Reshaping a nanobody against a Streptomyces peptidase inhibitor

A phenylalanine in a strand near the end of the chain was the only aromatic residue at this binding site. Around it lay greasy, polar and charged side chains, mostly on loops. The target was a Streptomyces protein of peptidase inhibitor family I36, possibly just one domain of it, and the binder was a nanobody. Every structure and binding effect here was computed, and none was measured.

The target sequence: MKKSSVLAGLACAATLVLGAASPTPAATSSPTAYSDCPANNVCFWTGSGGTGQRCSWDINDTNWHTAPSICSWAANTPVKSVYNRKSIAVRFYLSTNYNDRIGCTPAGVSGNLTGTYTVSSHQFTLC

The starting nanobody: DVQLVESGGGLVQPGGSLRLSCAASESISSKYFTAWYRQGPGEQRELVAVITDATDTEYADSVKGRFTISRDNAKNMVYLLMSNLRPEDTAVYYCNRNGNRPWGQGTQVTVSS

Backbone model:
Amino acid sequence: MKKSSVLAGLACAATLVLGAASPTPAATSSPTAYSDCPANNVCFWTGSGGTGQRCSWDINDTNWHTAPSICSWAANTPVKSVYNRKSIAVRFYLSTNYNDRIGCTPAGVSGNLTGTYTVSSHQFTLC
Amino acid sequence: DVQLVESGGGLVQPGGSLRLSCAASESISSKYFTAWYRQGPGEQRELVAVITDATDTEYADSVKGRFTISRDNAKNMVYLLMSNLRPEDTAVYYCNRNGNRPWGQGTQVTVSS
């Protein structure tokens, strides 16, 4: 329910927030960015190591570009990392409706993708 | 939370068949997967079969051709028909919907060796 700020600065660090002070505008890198992925979801990011912009799902999605679950950056920005917090693998695809398979991430696994691909659909299944 | 109850396990001879049932407390949406997992003695739980809609099923290589997952939406049931059972199929079998917790208690399948 809360609008968590995802904006993190470059340096030192502050954690939040205690009053009216804005935190330092602070370091942008986060060595624990994968931890932002909600439980029982799969998450995909525009940056390596769970950095950059994120989209997440708890169900299959035949089309990342349409409601009800639009991933606003997906049409033009490749996916660079994934964290699969589901108990089943996830296949992900260049095209909608589970066409043109790019890869598959096993249950519980995080990692960087080696290619440069946009993603338009994903399905929880076997690799 | 959807509650899932597994049943249908038992003792069976090699080559025999069993049908496991997974009863759900709510209707099963085609957007959710339902999957059967199994855990043998001293092993980690492994996925055996998954169904995501009436025609979209996948199976682990070790059971492909022998096991069939199916769904009856009118009864809120998912089934695992296991044929040509082998001793290595001995395990506790669990069904799970969409990765949700908690896991059910499972149903024991024992294939006499």

Numbering runs sequentially along each chain and follows no antibody scheme. The nanobody's three binding loops, CDR1 to CDR3, met the target along with Y37 and L47 of its framework. A script chose the swaps, always in the binder, and each mutant was built on and compared with the baseline, the best design so far.

K31T/Y32G changed two CDR1 residues that both rested against target I59. This mutant was predicted to engage the target less strongly than the baseline did. It had no reliable pose, meaning no trustworthy placement on the target. Both swaps shortened side chains, which may have left I59 poorly covered.

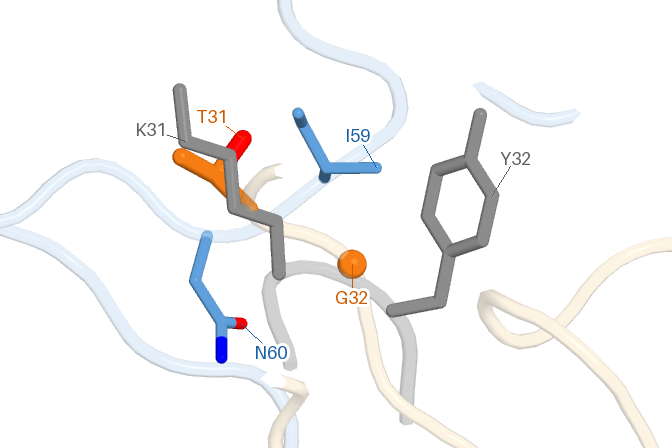
K31T/Y32G beside target I59 and N60, with old side chains in gray, new ones in orange and target residues in blue. These views use one predicted model apiece and draw its polar contacts as dashes; the text goes by what most predictions agree on, which may be fewer bonds.

F33Y/G99F altered a CDR1 ring that lay against target I88 and F124, and a CDR3 glycine that grazed target N40 and S87. The pair made for a worse predicted binder. No dependable pose emerged. A hydroxyl in a greasy spot or a ring in place of glycine could each have been responsible.

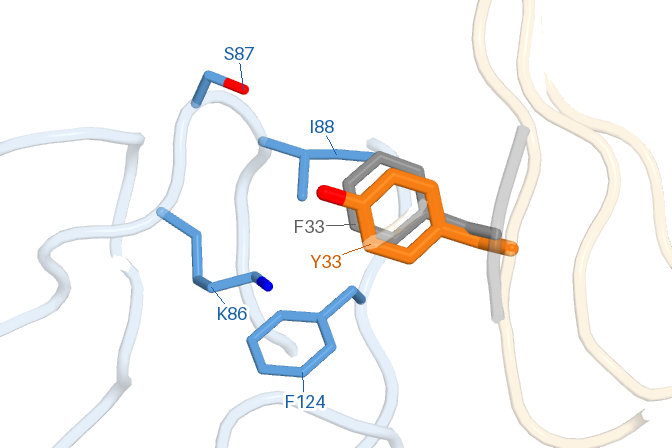
F33Y among target K86, S87, I88 and F124.

E58D/Y59I fell in CDR2, where E58 formed a salt bridge with target R91 and leaned on target L126, which Y59 only brushed. Predicted recognition of the target was better, and both swaps entered the baseline. The shorter aspartate kept the bridge and the packing, and the isoleucine stayed peripheral, so these contacts did not explain the gain.

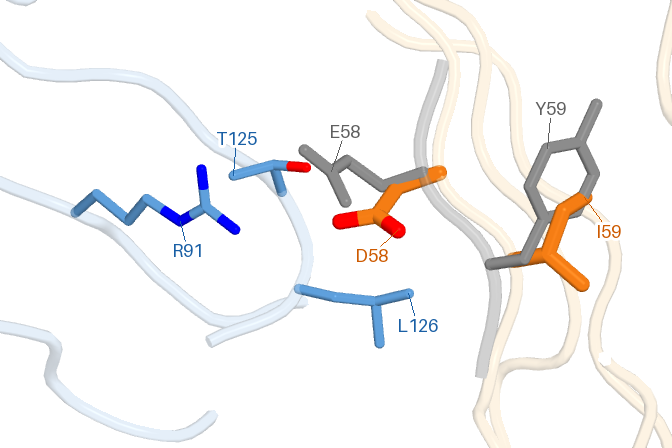
E58D/Y59I near target R91, T125 and L126.

K31R/G99N replaced the lysine on target I59 and the glycine near target N40 and S87. The mutant was expected to bind less strongly than the baseline. R31 kept I59, reached target P68 and made a salt bridge with target D61, while N99 only skimmed N40. Binder D58 gained a hydrogen bond to target T125, but binder N100 lost its own to N40. Disturbing CDR3 may have outweighed the additions.

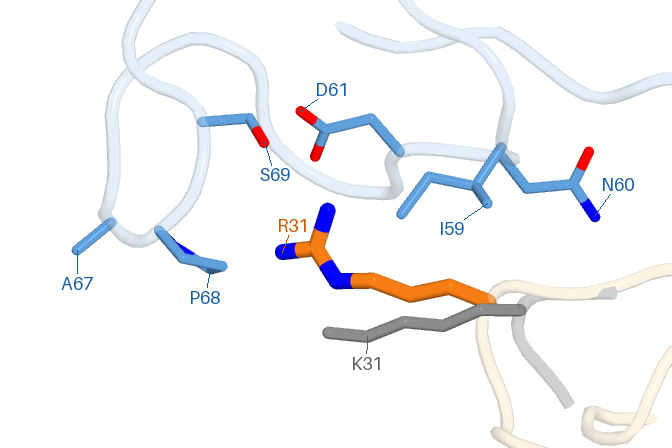
K31R with target I59, N60, D61 and P68.

D58L/G99S changed the aspartate paired with target R91 and the glycine beside target N40 and S87. In the model this made for a far worse binder, with no credible pose. Leucine cannot balance an arginine's charge, a plausible cause, though the serine may have contributed.

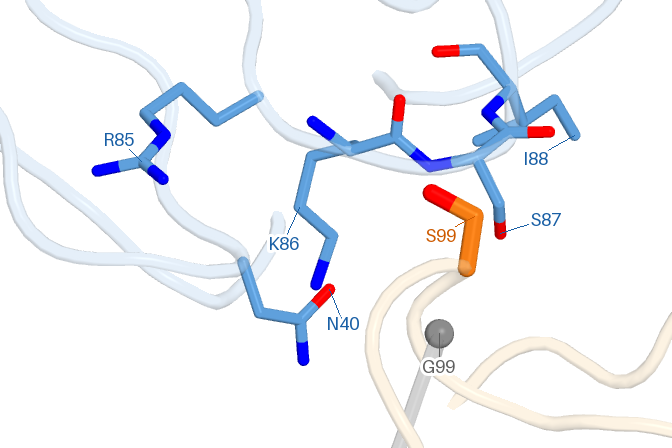
G99S laid onto the baseline pose, near target N40, K86 and S87.

F33R swapped the ring that now sat against target K86, I88 and F124. Computed recognition was far poorer, and the binder could not be placed with confidence. Arginine probably brought a positive charge next to K86 while depriving I88 and F124 of a flat, nonpolar partner.

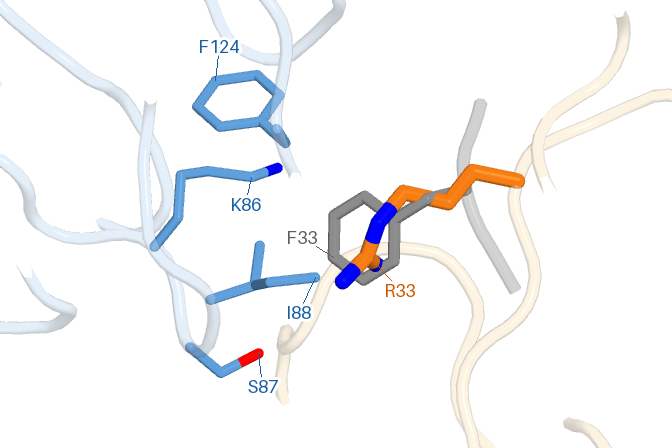
F33R laid onto the baseline pose, among target K86, I88 and F124.

K31F/N100R replaced the lysine lying on target I59 and the CDR3 asparagine hydrogen-bonded to target N40. The mutant was predicted to engage the target far less strongly than the baseline. Its pose was unresolved. A long arginine might not reproduce asparagine's short-range bond, but the new ring could also have fitted badly.

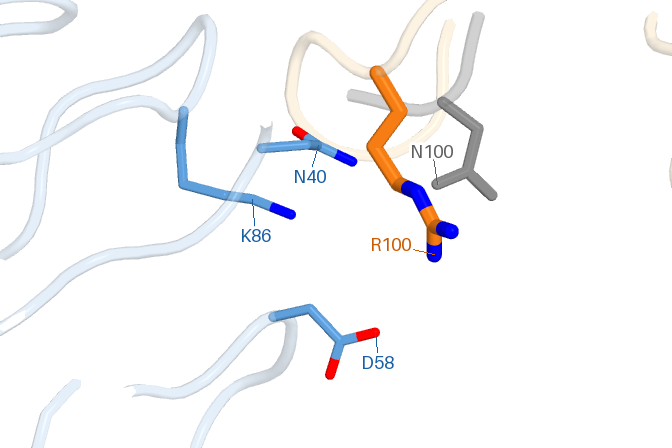
N100R laid onto the baseline pose, near target N40, D58 and K86.

V50I/G99A enlarged a CDR2 valine touching target I88 and the glycine skirting target N40 and S87. Together they made for a far worse predicted binder, without a trustworthy pose. Each swap added just one carbon, suggesting that at least one position had little room to spare.

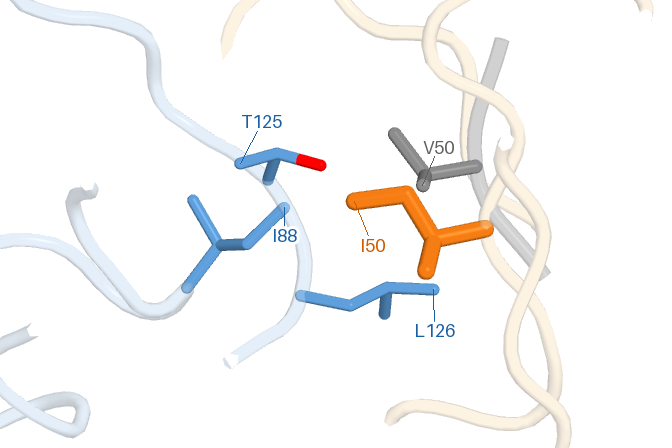
V50I beside target I88, T125 and L126.

Y32I/N98L changed the tyrosine on target I59 and a well-connected CDR3 asparagine. Binder N98 hydrogen-bonded through its backbone to target N40 and K86, and through its side chain to the backbone of target D58. Predicted recognition was far poorer, and no convincing pose appeared. Leucine has roughly asparagine's shape but cannot make that side-chain bond, which may have mattered alongside the lost ring.

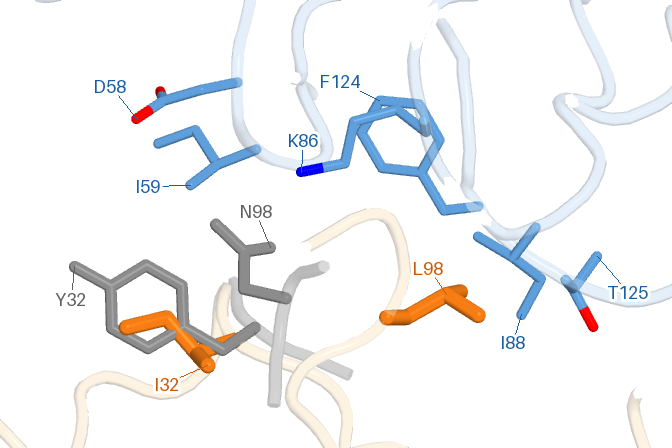
Y32I/N98L laid onto the baseline pose, with target D58, I59 and K86.

Y32M/N96Y altered the same tyrosine on target I59 and a CDR3 asparagine at the fringe of target S87. Modelled binding was far weaker than the baseline's, and the placement was uncertain. Either methionine covered I59 poorly or the bulky new ring crowded the S87 loop, or perhaps both.

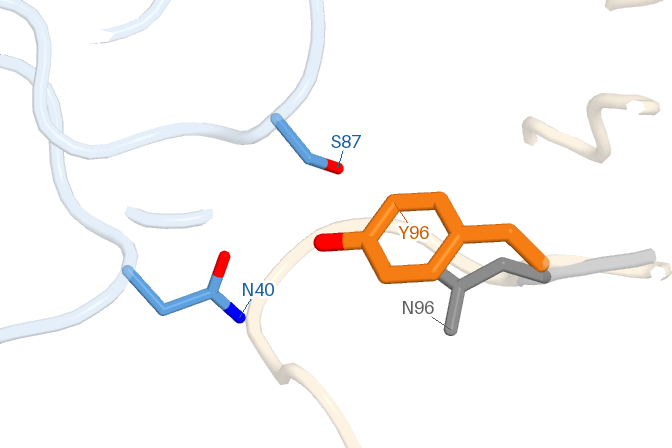
N96Y laid onto the baseline pose, near target N40 and S87.

A54L enlarged a CDR2 alanine that had no lasting contact with the target. It made for a worse binder in the prediction. The leucine did reach target Y98, outside the main site, so the visible contacts did not account for the loss.

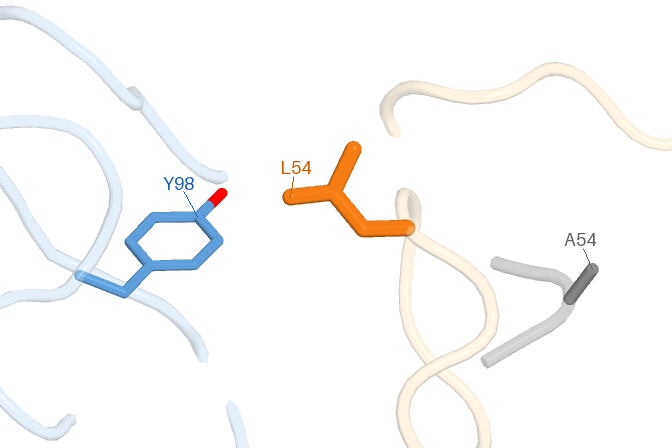
A54L near target Y98, with the old binder laid onto the new pose.

N98G removed the side chain from the asparagine linked to target N40, K86 and D58. Recognition was predicted to be far poorer, with no reliable pose. Glycine can still make backbone bonds, so the likely cost was the side-chain bond to target D58, possibly with a loosening of CDR3.

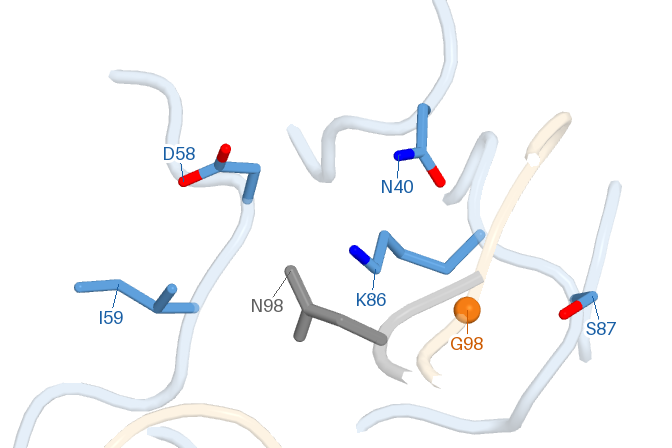
N98G among target N40, D58, I59 and K86.

T52N/G99N changed a CDR2 threonine, by now only lightly touching target N60, Q123 and F124, and the glycine near target N40 and S87. The mutant was predicted to engage the target far more strongly, and it became the baseline. N52 hydrogen-bonded to N60 and the backbone of F124 and packed against Q123. N99 lay against target K86 and S87, bonding to N40 and the S87 backbone. Elsewhere, binder K31 gained a backbone bond to N60 and binder V50 reached target L126, while binder Y37 lost a bond to S87. An amide both donates and accepts hydrogen bonds, which probably let N52 bridge a target loop and strand.

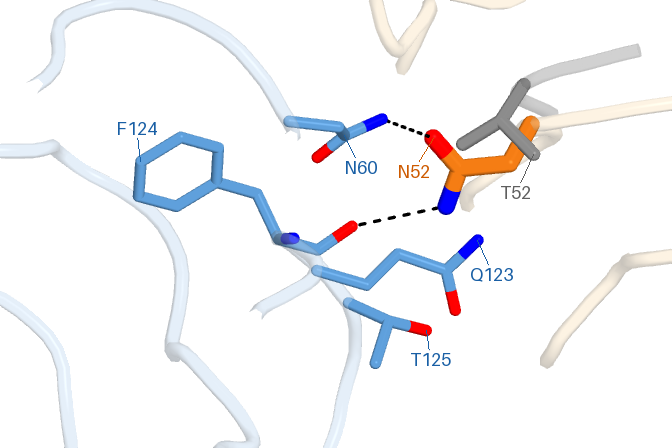
T52N with target N60, Q123, F124 and T125.

F33R/D58W replaced the ring on target K86, I88 and F124 and the aspartate against target R91 and L126. The combination made for a far worse predicted binder, lacking a dependable pose. F33R had already been costly alone, and tryptophan also ruled out the salt bridge.

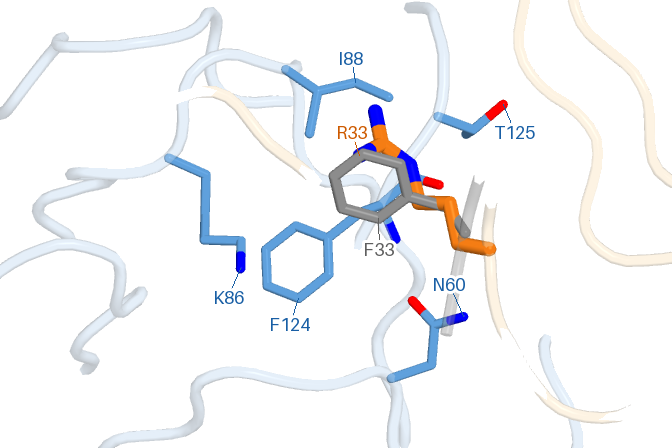
F33R laid onto the baseline pose, near target K86, I88 and F124.

Y32I/D56R changed the tyrosine on target I59 and a CDR2 aspartate hydrogen-bonded to target Q123. Computed recognition was poorer. I32 still touched I59, while R56 gave up Q123 and lay against target Y98. Binder D58 and N98 gained bonds to target T125 and K86 respectively, and binder F33 lost touch with K86. The missing Q123 bond may have hurt. Since a pose survived here with I32, N98L looked the likelier problem in the earlier Y32I/N98L mutant.

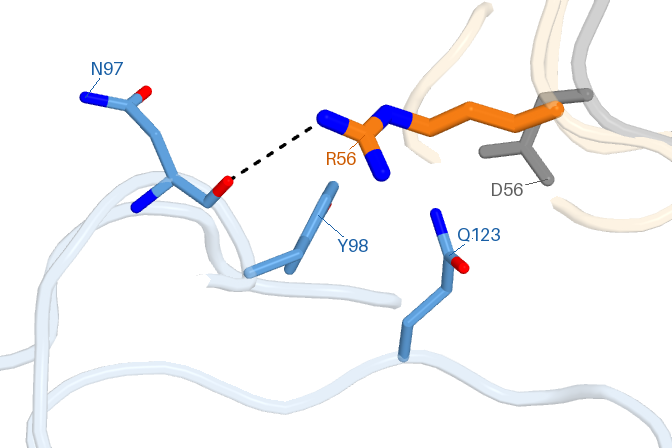
D56R near target N97, Y98 and Q123.

N99G restored glycine where the asparagine had been contacting target N40, K86 and S87. This mutant was expected to bind more strongly than the baseline, and it was carried forward. G99 made only glancing contact, but binder Y37 regained its bond to S87 and binder N98 added one to K86. Glycine seemingly left its neighbors room to settle. The reversal also isolated T52N as the source of the earlier large gain.

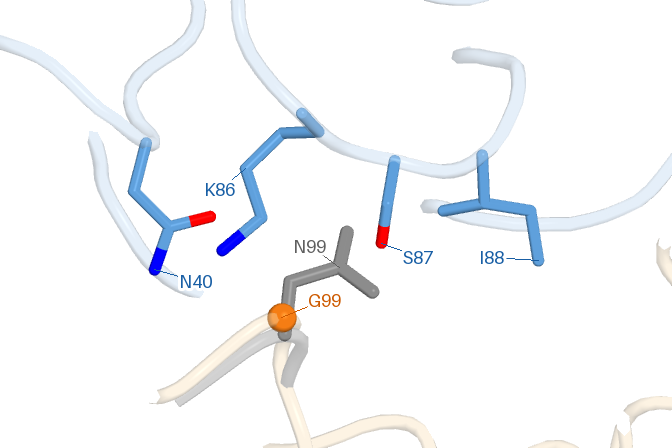
N99G beside target N40, K86, S87 and I88.

V50L/N52D changed the valine nestled against target I88, T125 and L126, and the asparagine linking target N60, Q123 and F124. The prediction was for a far worse binder. L50 kept only T125, D52 held no stable contact, and the backbones of binder S30 and K31 lost their bonds to N60. New bonds from binder D58 to T125 and binder G99 to target S87 did not compensate. Aspartate lacks asparagine's donor group, and leucine branches differently from valine, so either could have unseated CDR2.

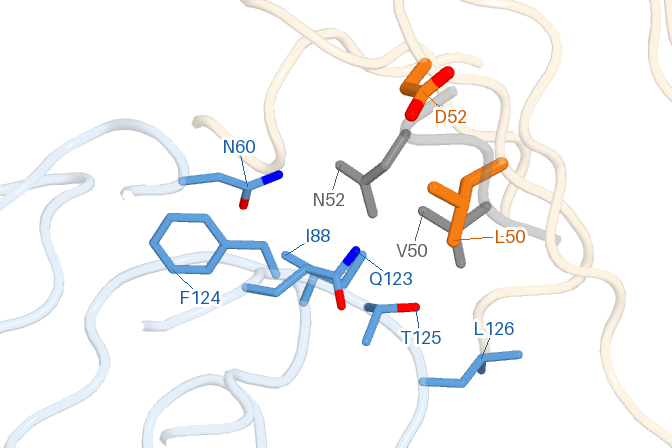
V50L/N52D among target N60, I88, Q123, F124, T125 and L126.

S30A/V50R altered a CDR1 serine whose backbone bonded to target N60, and the valine on target I88, T125 and L126. Predicted recognition was far poorer, with no credible pose. Alanine retains the backbone, so a large, charged arginine in a mostly greasy patch was the more likely cause.

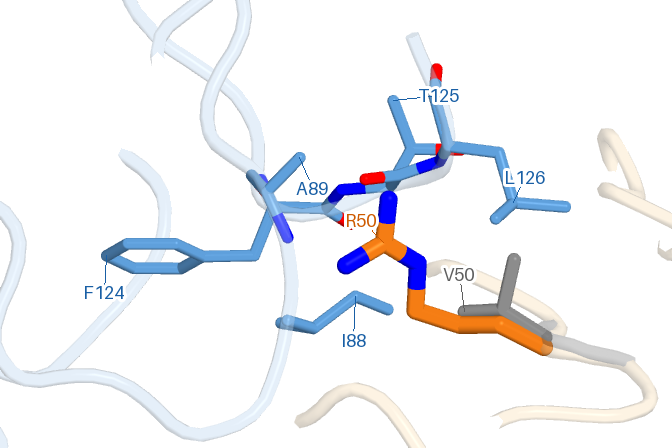
V50R laid onto the baseline pose, near target I88, T125 and L126.

The best design overall carried T52N/E58D/Y59I. It was predicted to bind far better than the starting nanobody, and its interface was modelled with confidence.

Its sequence: DVQLVESGGGLVQPGGSLRLSCAASESISSKYFTAWYRQGPGEQRELVAVINDATDTDIADSVKGRFTISRDNAKNMVYLLMSNLRPEDTAVYYCNRNGNRPWGQGTQVTVSS

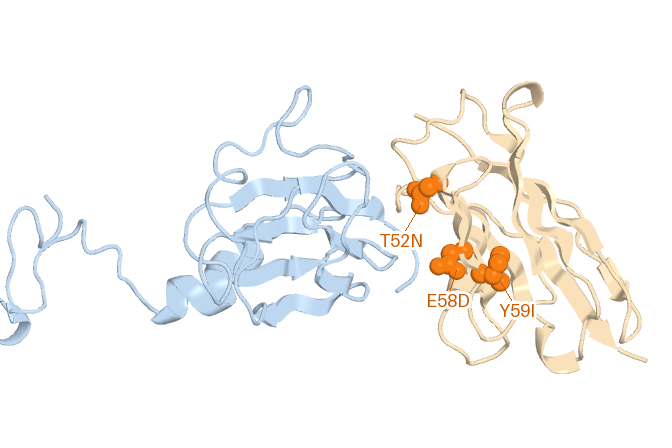
The whole final complex, with the target in pale blue, the binder in pale orange and the side chains that differ from the start as orange spheres.

The predictions favored a nonpolar center over target I88, F124 and L126, supplied by the binder's F33 ring, a compact V50 and framework L47. Around it they favored short polar side chains. The clearest cases were binder N52, spanning target N60 and the F124 backbone, and binder N98, reaching the target D58 backbone and K86. With less direct evidence, they supported keeping binder D58 opposite target R91, binder D56 at target Q123, binder N100 at target N40, and binder K31 and Y32 over target I59. Binder Y37, never varied, held target S87, and glycine at binder position 99 appeared to leave it room.

The changes to avoid, by these predictions, were arginine at binder position 33, loss of the amide at 98 and, more tentatively, extra bulk at 50 or 99 and loss of the acid at 58. Mutants that reached outward to target D61 or Y98 brought no predicted gain, even with their new contacts.